A minibinder against an archease domain-containing protein

A phenylalanine in a loop, next to a proline, marks this site on an archease domain-containing protein from Bacteroidota. Around it lie the edge of a β-sheet, a loop bearing histidine and glutamate, and an acidic stretch of helix. The binder is a 79-residue miniprotein of helices and strands.

Target sequence: MSQSELNDPIQTRSVISSKFIEPGFEYWFTNHEHIRSPFPSVIRNALKERTSIIFFEWIDGMKESELKAMKEDEFAEMFETILFNEALKLVDDEDQQLTISYPFLPRLGDQVNHSQHGKGHICSRKEIVSKENKKLFELSVLSQETGQTWATQFELLD

Starting binder: MKNLRWLLKKLEDPEIKELHEKVKNMSYEEAIEYLKKYAKEHPEISIIVSFLAYNIFKQNGDYLFMLMKDGTEIKMPLQ

A model of the two together, with the target as the first chain:
Amino acid sequence: MSQSELNDPIQTRSVISSKFIEPGFEYWFTNHEHIRSPFPSVIRNALKERTSIIFFEWIDGMKESELKAMKEDEFAEMFETILFNEALKLVDDEDQQLTISYPFLPRLGDQVNHSQHGKGHICSRKEIVSKENKKLFELSVLSQETGQTWATQFELLD
Amino acid sequence: MKNLRWLLKKLEDPEIKELHEKVKNMSYEEAIEYLKKYAKEHPEISIIVSFLAYNIFKQNGDYLFMLMKDGTEIKMPLQ
């Protein structure tokens, strides 16, 4: 007779909250060594509420055997998937949606140097799909030295 | 997070680990010039090269750098 994990709903929800929801939320609303928080602070409370509800609905939809077999990494991965999907629903700004979709890429206002164009900052961004179905990210830079806009592209590696 | 898992997996790539080992013992100036040249020659991994540059240059500006094949350098501040 295998002893499955206790299925006490109160204890299970408390463990899940302290292990996945609270640490995951704190992580993504804080700047870190390799990545800036992608979320505007104004959506924090709504995002936490909605993400928590959907995460628990996902858990409640699993059989006891499925829940017992689930690894911690799989819980963390599903939490993050839900978190980012719900964040996209809570923002209307197109550029903020790009930040949520690509949180480690350059953002509006980031400083740029170039030997010919001089110093500048990113003034606009867009995602482009090429004929070969490659995703490209285009940055427009306003040159501090010329006052003119120039562009550069790189491939999104997906 | 479309690209984070991909990026972390690419950092495990033997070629990327070898690149990191090569540059981590260079001086700041040598490493930045090496990585700029490498990124120009390998556009498919330019963003990975930028993360390697960050690990070398963290104490020089509290920035992530993105080094692009056309000579573009982007400073992405970390707060």

All structures and outcomes here come from computation, and no affinity has been measured.

At the start, the binder's first helix lies against target W28 and E77, and its fourth helix against target F104, E33 and H34. Binder M66, M68, I74 and M76 cover target P106, T152 and F154, while binder E73 and K75 pair backbone to backbone with target N113 and Q111. Each variant is built on the best design so far, initially this one.

For the R5K and M76K variant, we'd expect binding to be far weaker than the starting design's. Binder R5 had formed a salt bridge with target E77, and M76 had rested on target P106 and D110. The variant has no reliable placement, so its contacts are unknown. Lysine preserves the charge at 5 but brings a charge against proline at 76, plausibly the costlier change. Both swaps are dropped.

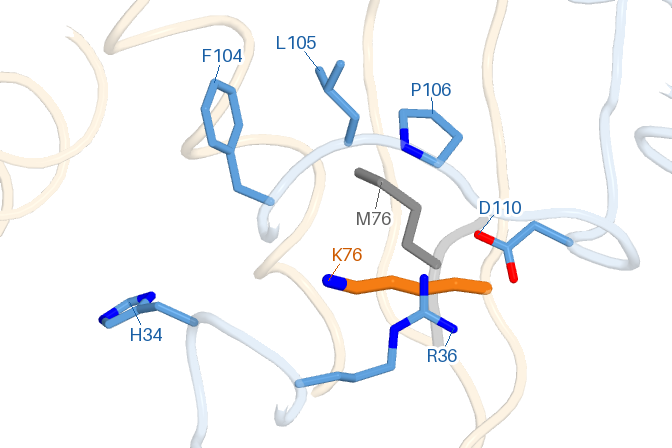
M76K near target P106 and D110, with the old side chain gray, the new one orange and target residues blue. In every panel, a dashed line is a polar contact in that particular model; the text follows the consensus of the predictions, so the two can differ.

The N3S, S50A, F51Y and M68L variant is predicted to be a better binder than the starting design. Binder F51 had only grazed target H34, whereas Y51 hydrogen-bonds to the backbone of target E155 and lies against L157. Binder L68 keeps methionine's contacts with target T152 and F154, S3 trades target F104 for E77, and A50 makes no lasting contact. Tyrosine's added hydroxyl may help, but the binder also shifts, losing the salt bridge from R5 to target E77, and no swap is tested alone. All four are carried forward.

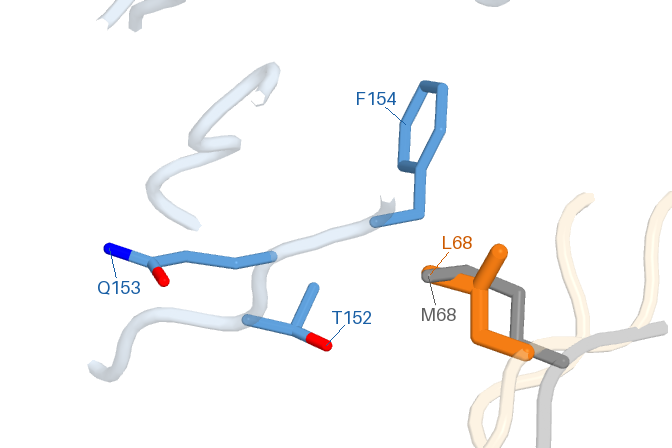
M68L beside target T152 and F154.

Under L52M, E73P and M76F, the predicted affinity falls sharply, and no dependable complex emerges. Binder L52 had touched target F104, M76 had touched target P106, and E73 had paired with target N113. Proline lacks the amide hydrogen used in strand pairing, which makes it a likely culprit. The swaps are discarded.

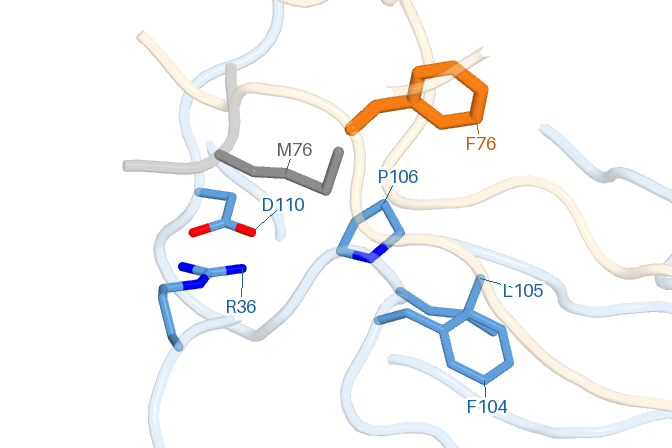
M76F, laid onto the earlier design's pose, near target P106 and D110.

With L4I, L11N and T72Q, the binder is expected to bind far less tightly. Binder L4 had nestled among target W28, F84, P103 and F104, with L11 on target H34 and T72 on target W150. The model cannot settle on a placement. Asparagine and glutamine bring polar amides to aromatic surfaces, and isoleucine alters the shape at 4, but their effects cannot be separated here. None is kept.

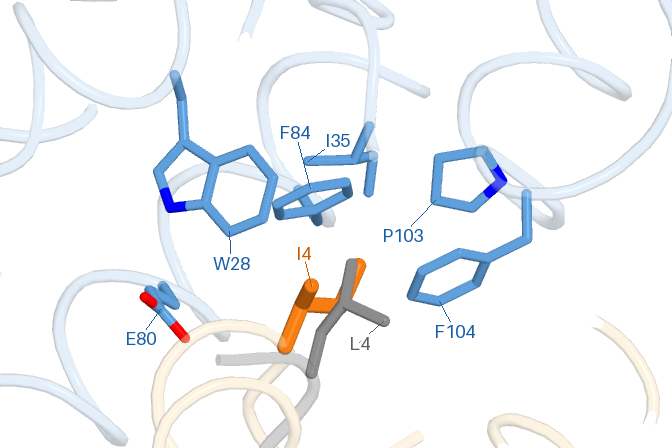
L4I among target W28, F84, P103 and F104.

For the binder carrying L8I, Y51Q, E73F and I74L, the modelled association is strongly disfavored relative to the best design so far. Binder L8 had met target I35, and I74 had met target P106. Those swaps are conservative, while Y51Q removes the ring that lay on target L157 and E73F alters the pairing strand. With no trustworthy structure the cause stays open, and the set is dropped.

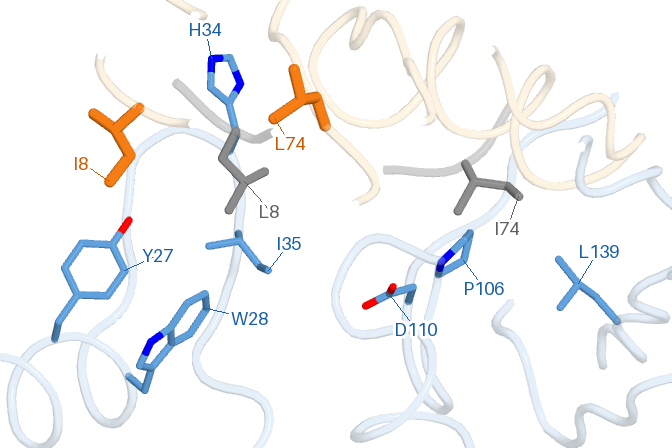
I74L and L8I, laid onto the earlier design's pose, with target I35 and P106.

For the I32F, L64D and Q79M variant, we'd expect weaker binding than that of the best design so far. Binder position 32 loses target L157 and position 64 loses target H34. M79 settles against target N31 and H32, but the binder shifts, and the backbone hydrogen bonds from its P77 and L78 to target R36 and N31 disappear. The new terminal contact apparently cannot repay these losses. The variant is set aside.

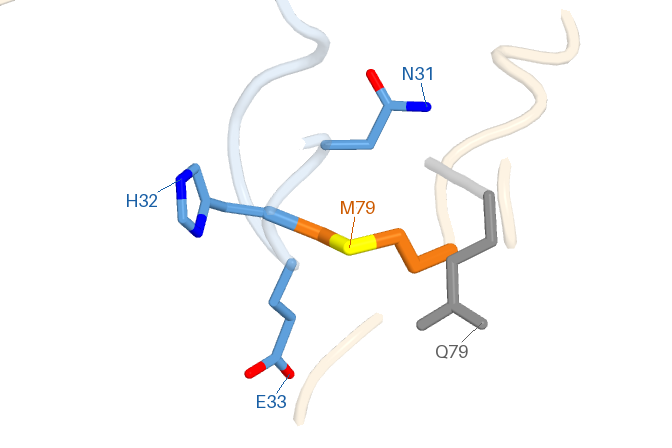
Q79M beside target N31, H32 and E33.

The Y51L, M66Q and L78M variant is predicted to be a worse binder than the best design so far. Binder L51 reaches target F104 but gives up tyrosine's hydrogen bond. Q66 no longer covers target P106 and F154, as might be expected of a polar amide facing nonpolar rings, and M78 loses target N31 and E33. The salt bridge from binder R5, by now to target E80, also goes. The swaps are not retained.

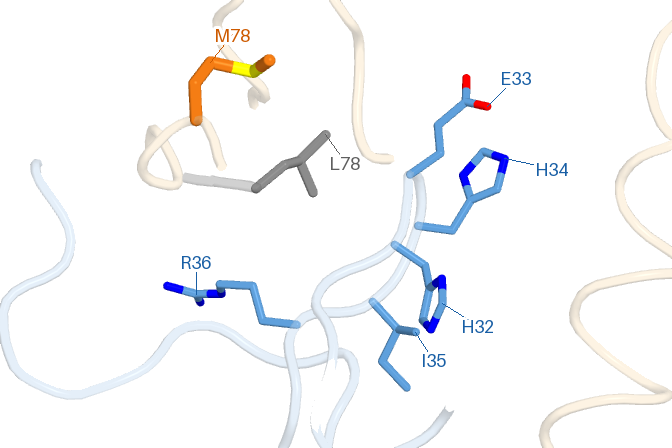
L78M near target H32, E33 and R36.

Under R5H, I74K and L78H, the computed affinity drops steeply, leaving no credible bound arrangement. Histidine is shorter than arginine and mostly neutral, so it probably cannot maintain the salt bridge to target E80. Lysine puts a charge where binder I74 covered target P106, and H78 replaces the leucine that lay on target E33. All three are dropped.

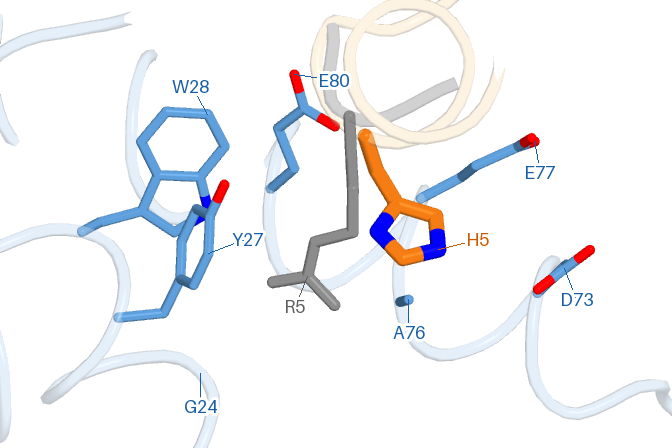
R5H near target E77 and E80.

With S3N, L68Q and K75E, the binder is expected to bind much less tightly, and its position becomes uncertain. Binder S3 had touched target E77, and asparagine merely restores the starting residue. Q68 offers a polar group to target T152 and F154 in place of leucine, while E75 reverses a charge on the strand paired with target Q111. Either could be costly. The best design so far is unchanged.

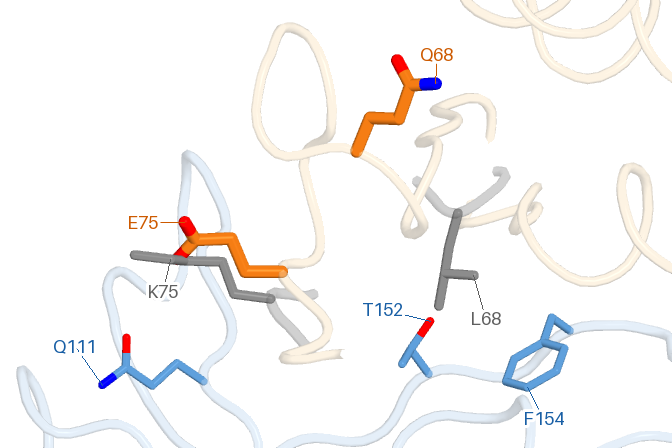
L68Q and K75E, laid onto the earlier design's pose, with target Q111, T152 and F154.

For the binder carrying Y28R, D70H and L78Q, the predicted association is heavily disfavored, with no reliable complex to inspect. Binder Y28 had no persistent target contact, but D70 had hydrogen-bonded to target T152 and, through its backbone, to H114. Histidine may fit poorly in that loop, and glutamine removes the leucine contact with target E33. None is carried forward.

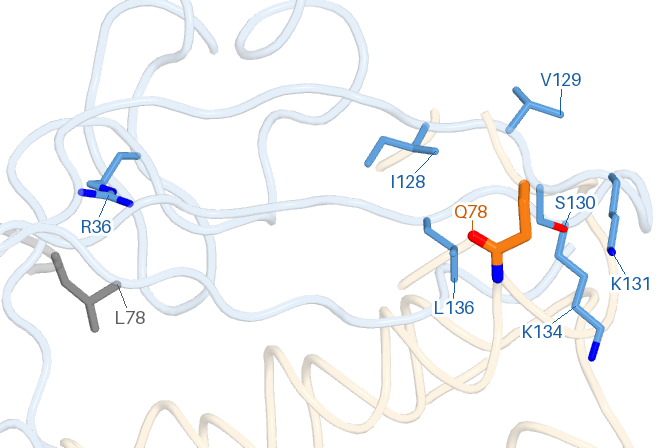
L78Q, laid onto the earlier design's pose, with target R36, K131 and L136.

For the L68Y and L78Q variant, we'd expect binding to be far weaker than that of the best design so far. Again no firm placement is found. Tyrosine may be too bulky for the spot binder L68 fills on target T152 and F154. However, L78Q appears in the previous variant too, so either swap could be responsible. Both are discarded.

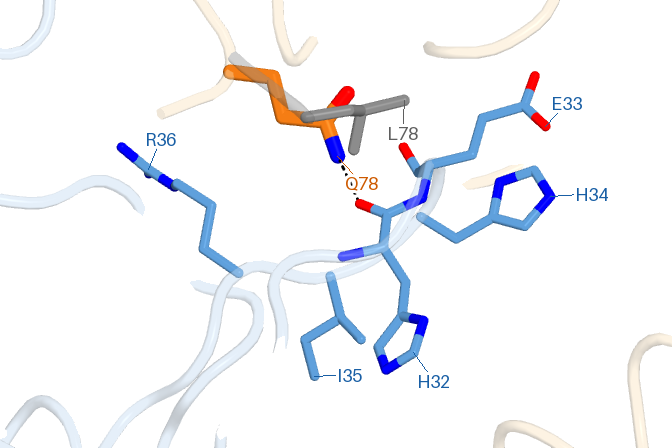
L78Q near target E33, H34 and R36.

The L4I and G61I variant is predicted to be a better binder than the best design so far. Binder I4 keeps target W28 and gains I35, giving up F84, P103 and F104. As the binder shifts, its M1 reaches target F84 and L88, and its E12 moves away from the like-charged target E33. Binder I61 has no stable target contact. Isoleucine is evidently tolerated at 4, which suggests that L11N or T72Q drove the earlier loss. Both swaps are carried forward.

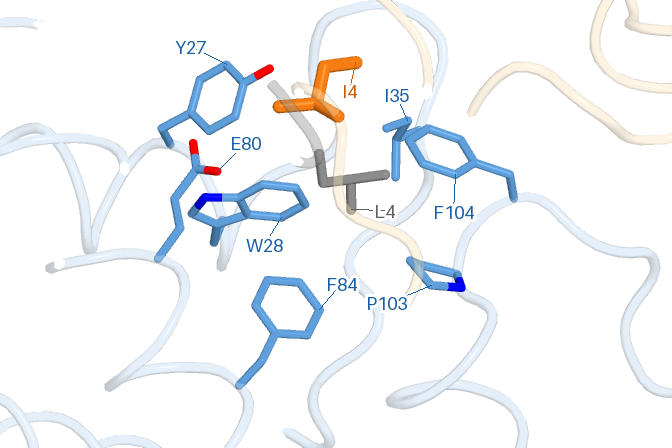
L4I among target W28, I35, F84 and F104.

Under H20K, Y54L and Q79R, the predicted affinity rises. Binder L54 lies against target E33 as well as H34, which tyrosine had touched. R79 only brushes target H32, E33 and R36, and K20 makes no consistent contact. Meanwhile binder Y51, which had come to bond with the backbone of target H34, switches to that of F104. The smaller leucine may let the helix sit more comfortably, though it is not tested alone. This becomes the best design so far.

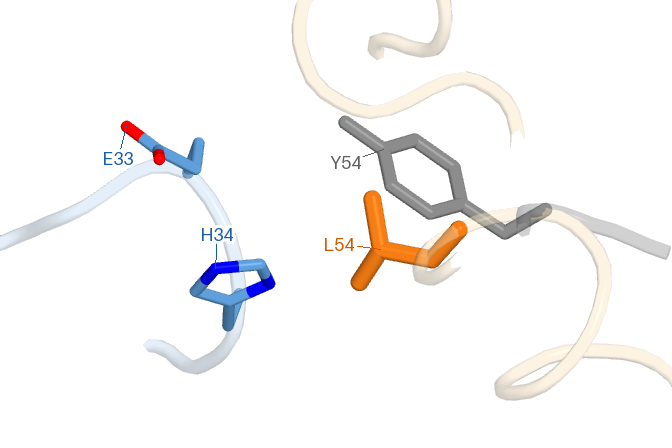
Y54L beside target E33 and H34.

With Y51F, L54Y, I61G and L68M, the binder is expected to bind far less tightly. Each swap restores a starting residue. Binder F51 loses target I35 and F104, including the hydrogen bond that needs a hydroxyl, and Y54 loses target E33 and H34. M68 still covers target T152 and F154, and position 61 remains out of contact. The damage therefore seems to center on the fourth helix. The reversions are dropped.

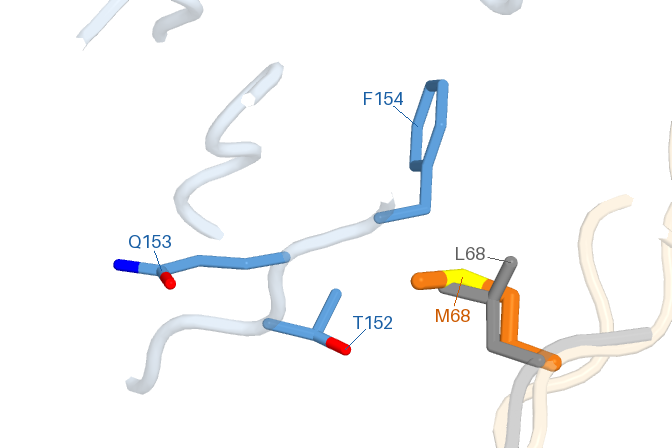
L68M beside target T152 and F154.

For the binder carrying Q59E, L67F and R79N, the modelled association is favored over that of the best design so far. The contacts do not explain why. Binder E59 sits near the like-charged target E33, F67 has no steady partner on the target, and N79 just skims target H32 and R36. All three are kept.

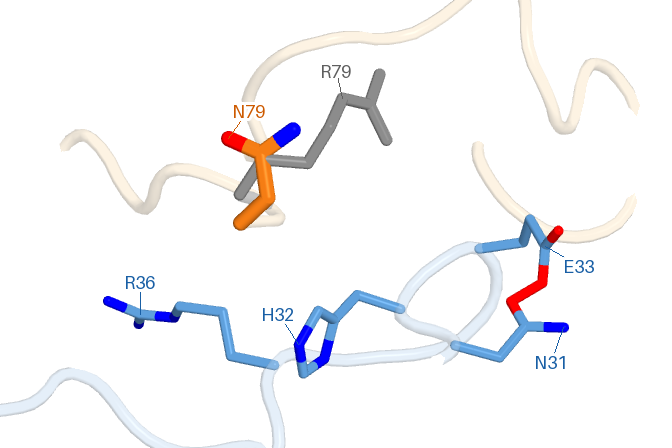
R79N near target H32 and R36.

For the I47F and E73Y variant, we'd expect much weaker binding than that of the best design so far. Binder F47 reaches target F154, where isoleucine had lightly touched F104 and L156. Y73 retains the backbone pairing with target N113 and adds side-chain contact. Yet binder Y51 loses its hold on target F104, and K10 loses its hydrogen bond to the backbone of target D158. The added bulk may displace these contacts. Neither swap is kept.

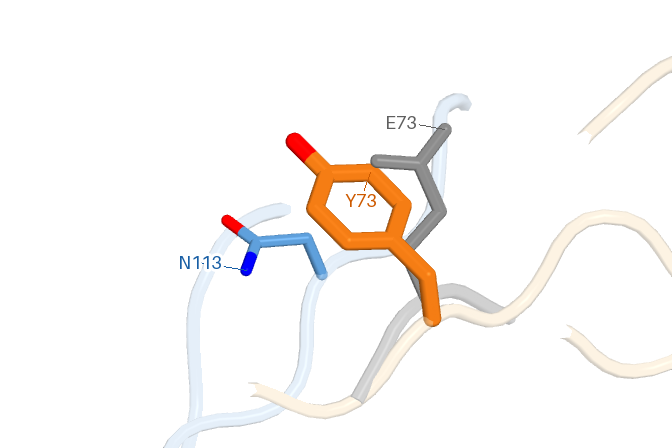
E73Y beside target N113.

The K10E, M76F and N79F variant is predicted to be a worse binder than the best design so far. Binder E10 loses the bond to the backbone of target D158, plausibly because a carboxylate cannot donate a hydrogen bond as lysine does. F76 covers target P106 and D110, so phenylalanine can be accommodated there, while F79 only grazes target N31 and R36. The variant is set aside.

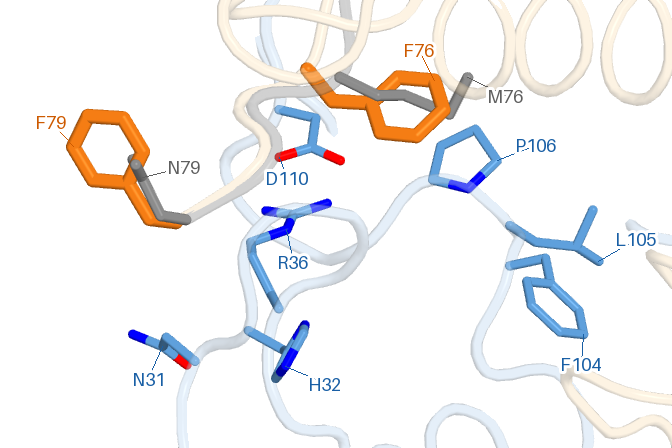
M76F and N79F with target N31, R36, P106 and D110.

The best design overall is the one that gained Q59E, L67F and R79N. It is predicted to bind far better than the start, with a confidently modelled interface, and differs from it by N3S, L4I, H20K, S50A, F51Y, Y54L, Q59E, G61I, L67F, M68L and Q79N.

Final binder: MKSIRWLLKKLEDPEIKELKEKVKNMSYEEAIEYLKKYAKEHPEISIIVAYLALNIFKENIDYLFMFLKDGTEIKMPLN

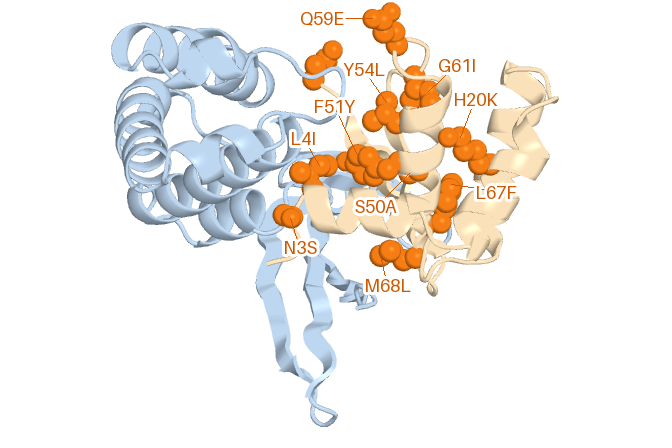
The whole final complex, with the target pale blue, the binder pale orange and side chains that differ from the start as orange spheres.

The predictions favor a binder that surrounds target F104 with nonpolar side chains, here W6, L7 and Y51, with the tyrosine also hydrogen-bonding to the target backbone. They favor an aliphatic residue at binder position 4 against target W28, and leucine at 54 against target H34. Positive residues suit the edges, with binder R5 reaching target E80, and K2 and K10 reaching target D158.

Along the sheet, the predictions favor intact backbone pairing from binder 73 and 75 to target N113 and Q111, aspartate at 70 for target T152, and methionine, leucine or isoleucine at 66, 68, 74 and 76 over target P106 and F154. They weigh against polar or charged residues in that patch, proline or aromatic rings at 73, and replacing binder Y51 or L78. Because the swaps come in groups, these preferences remain inferences about each position.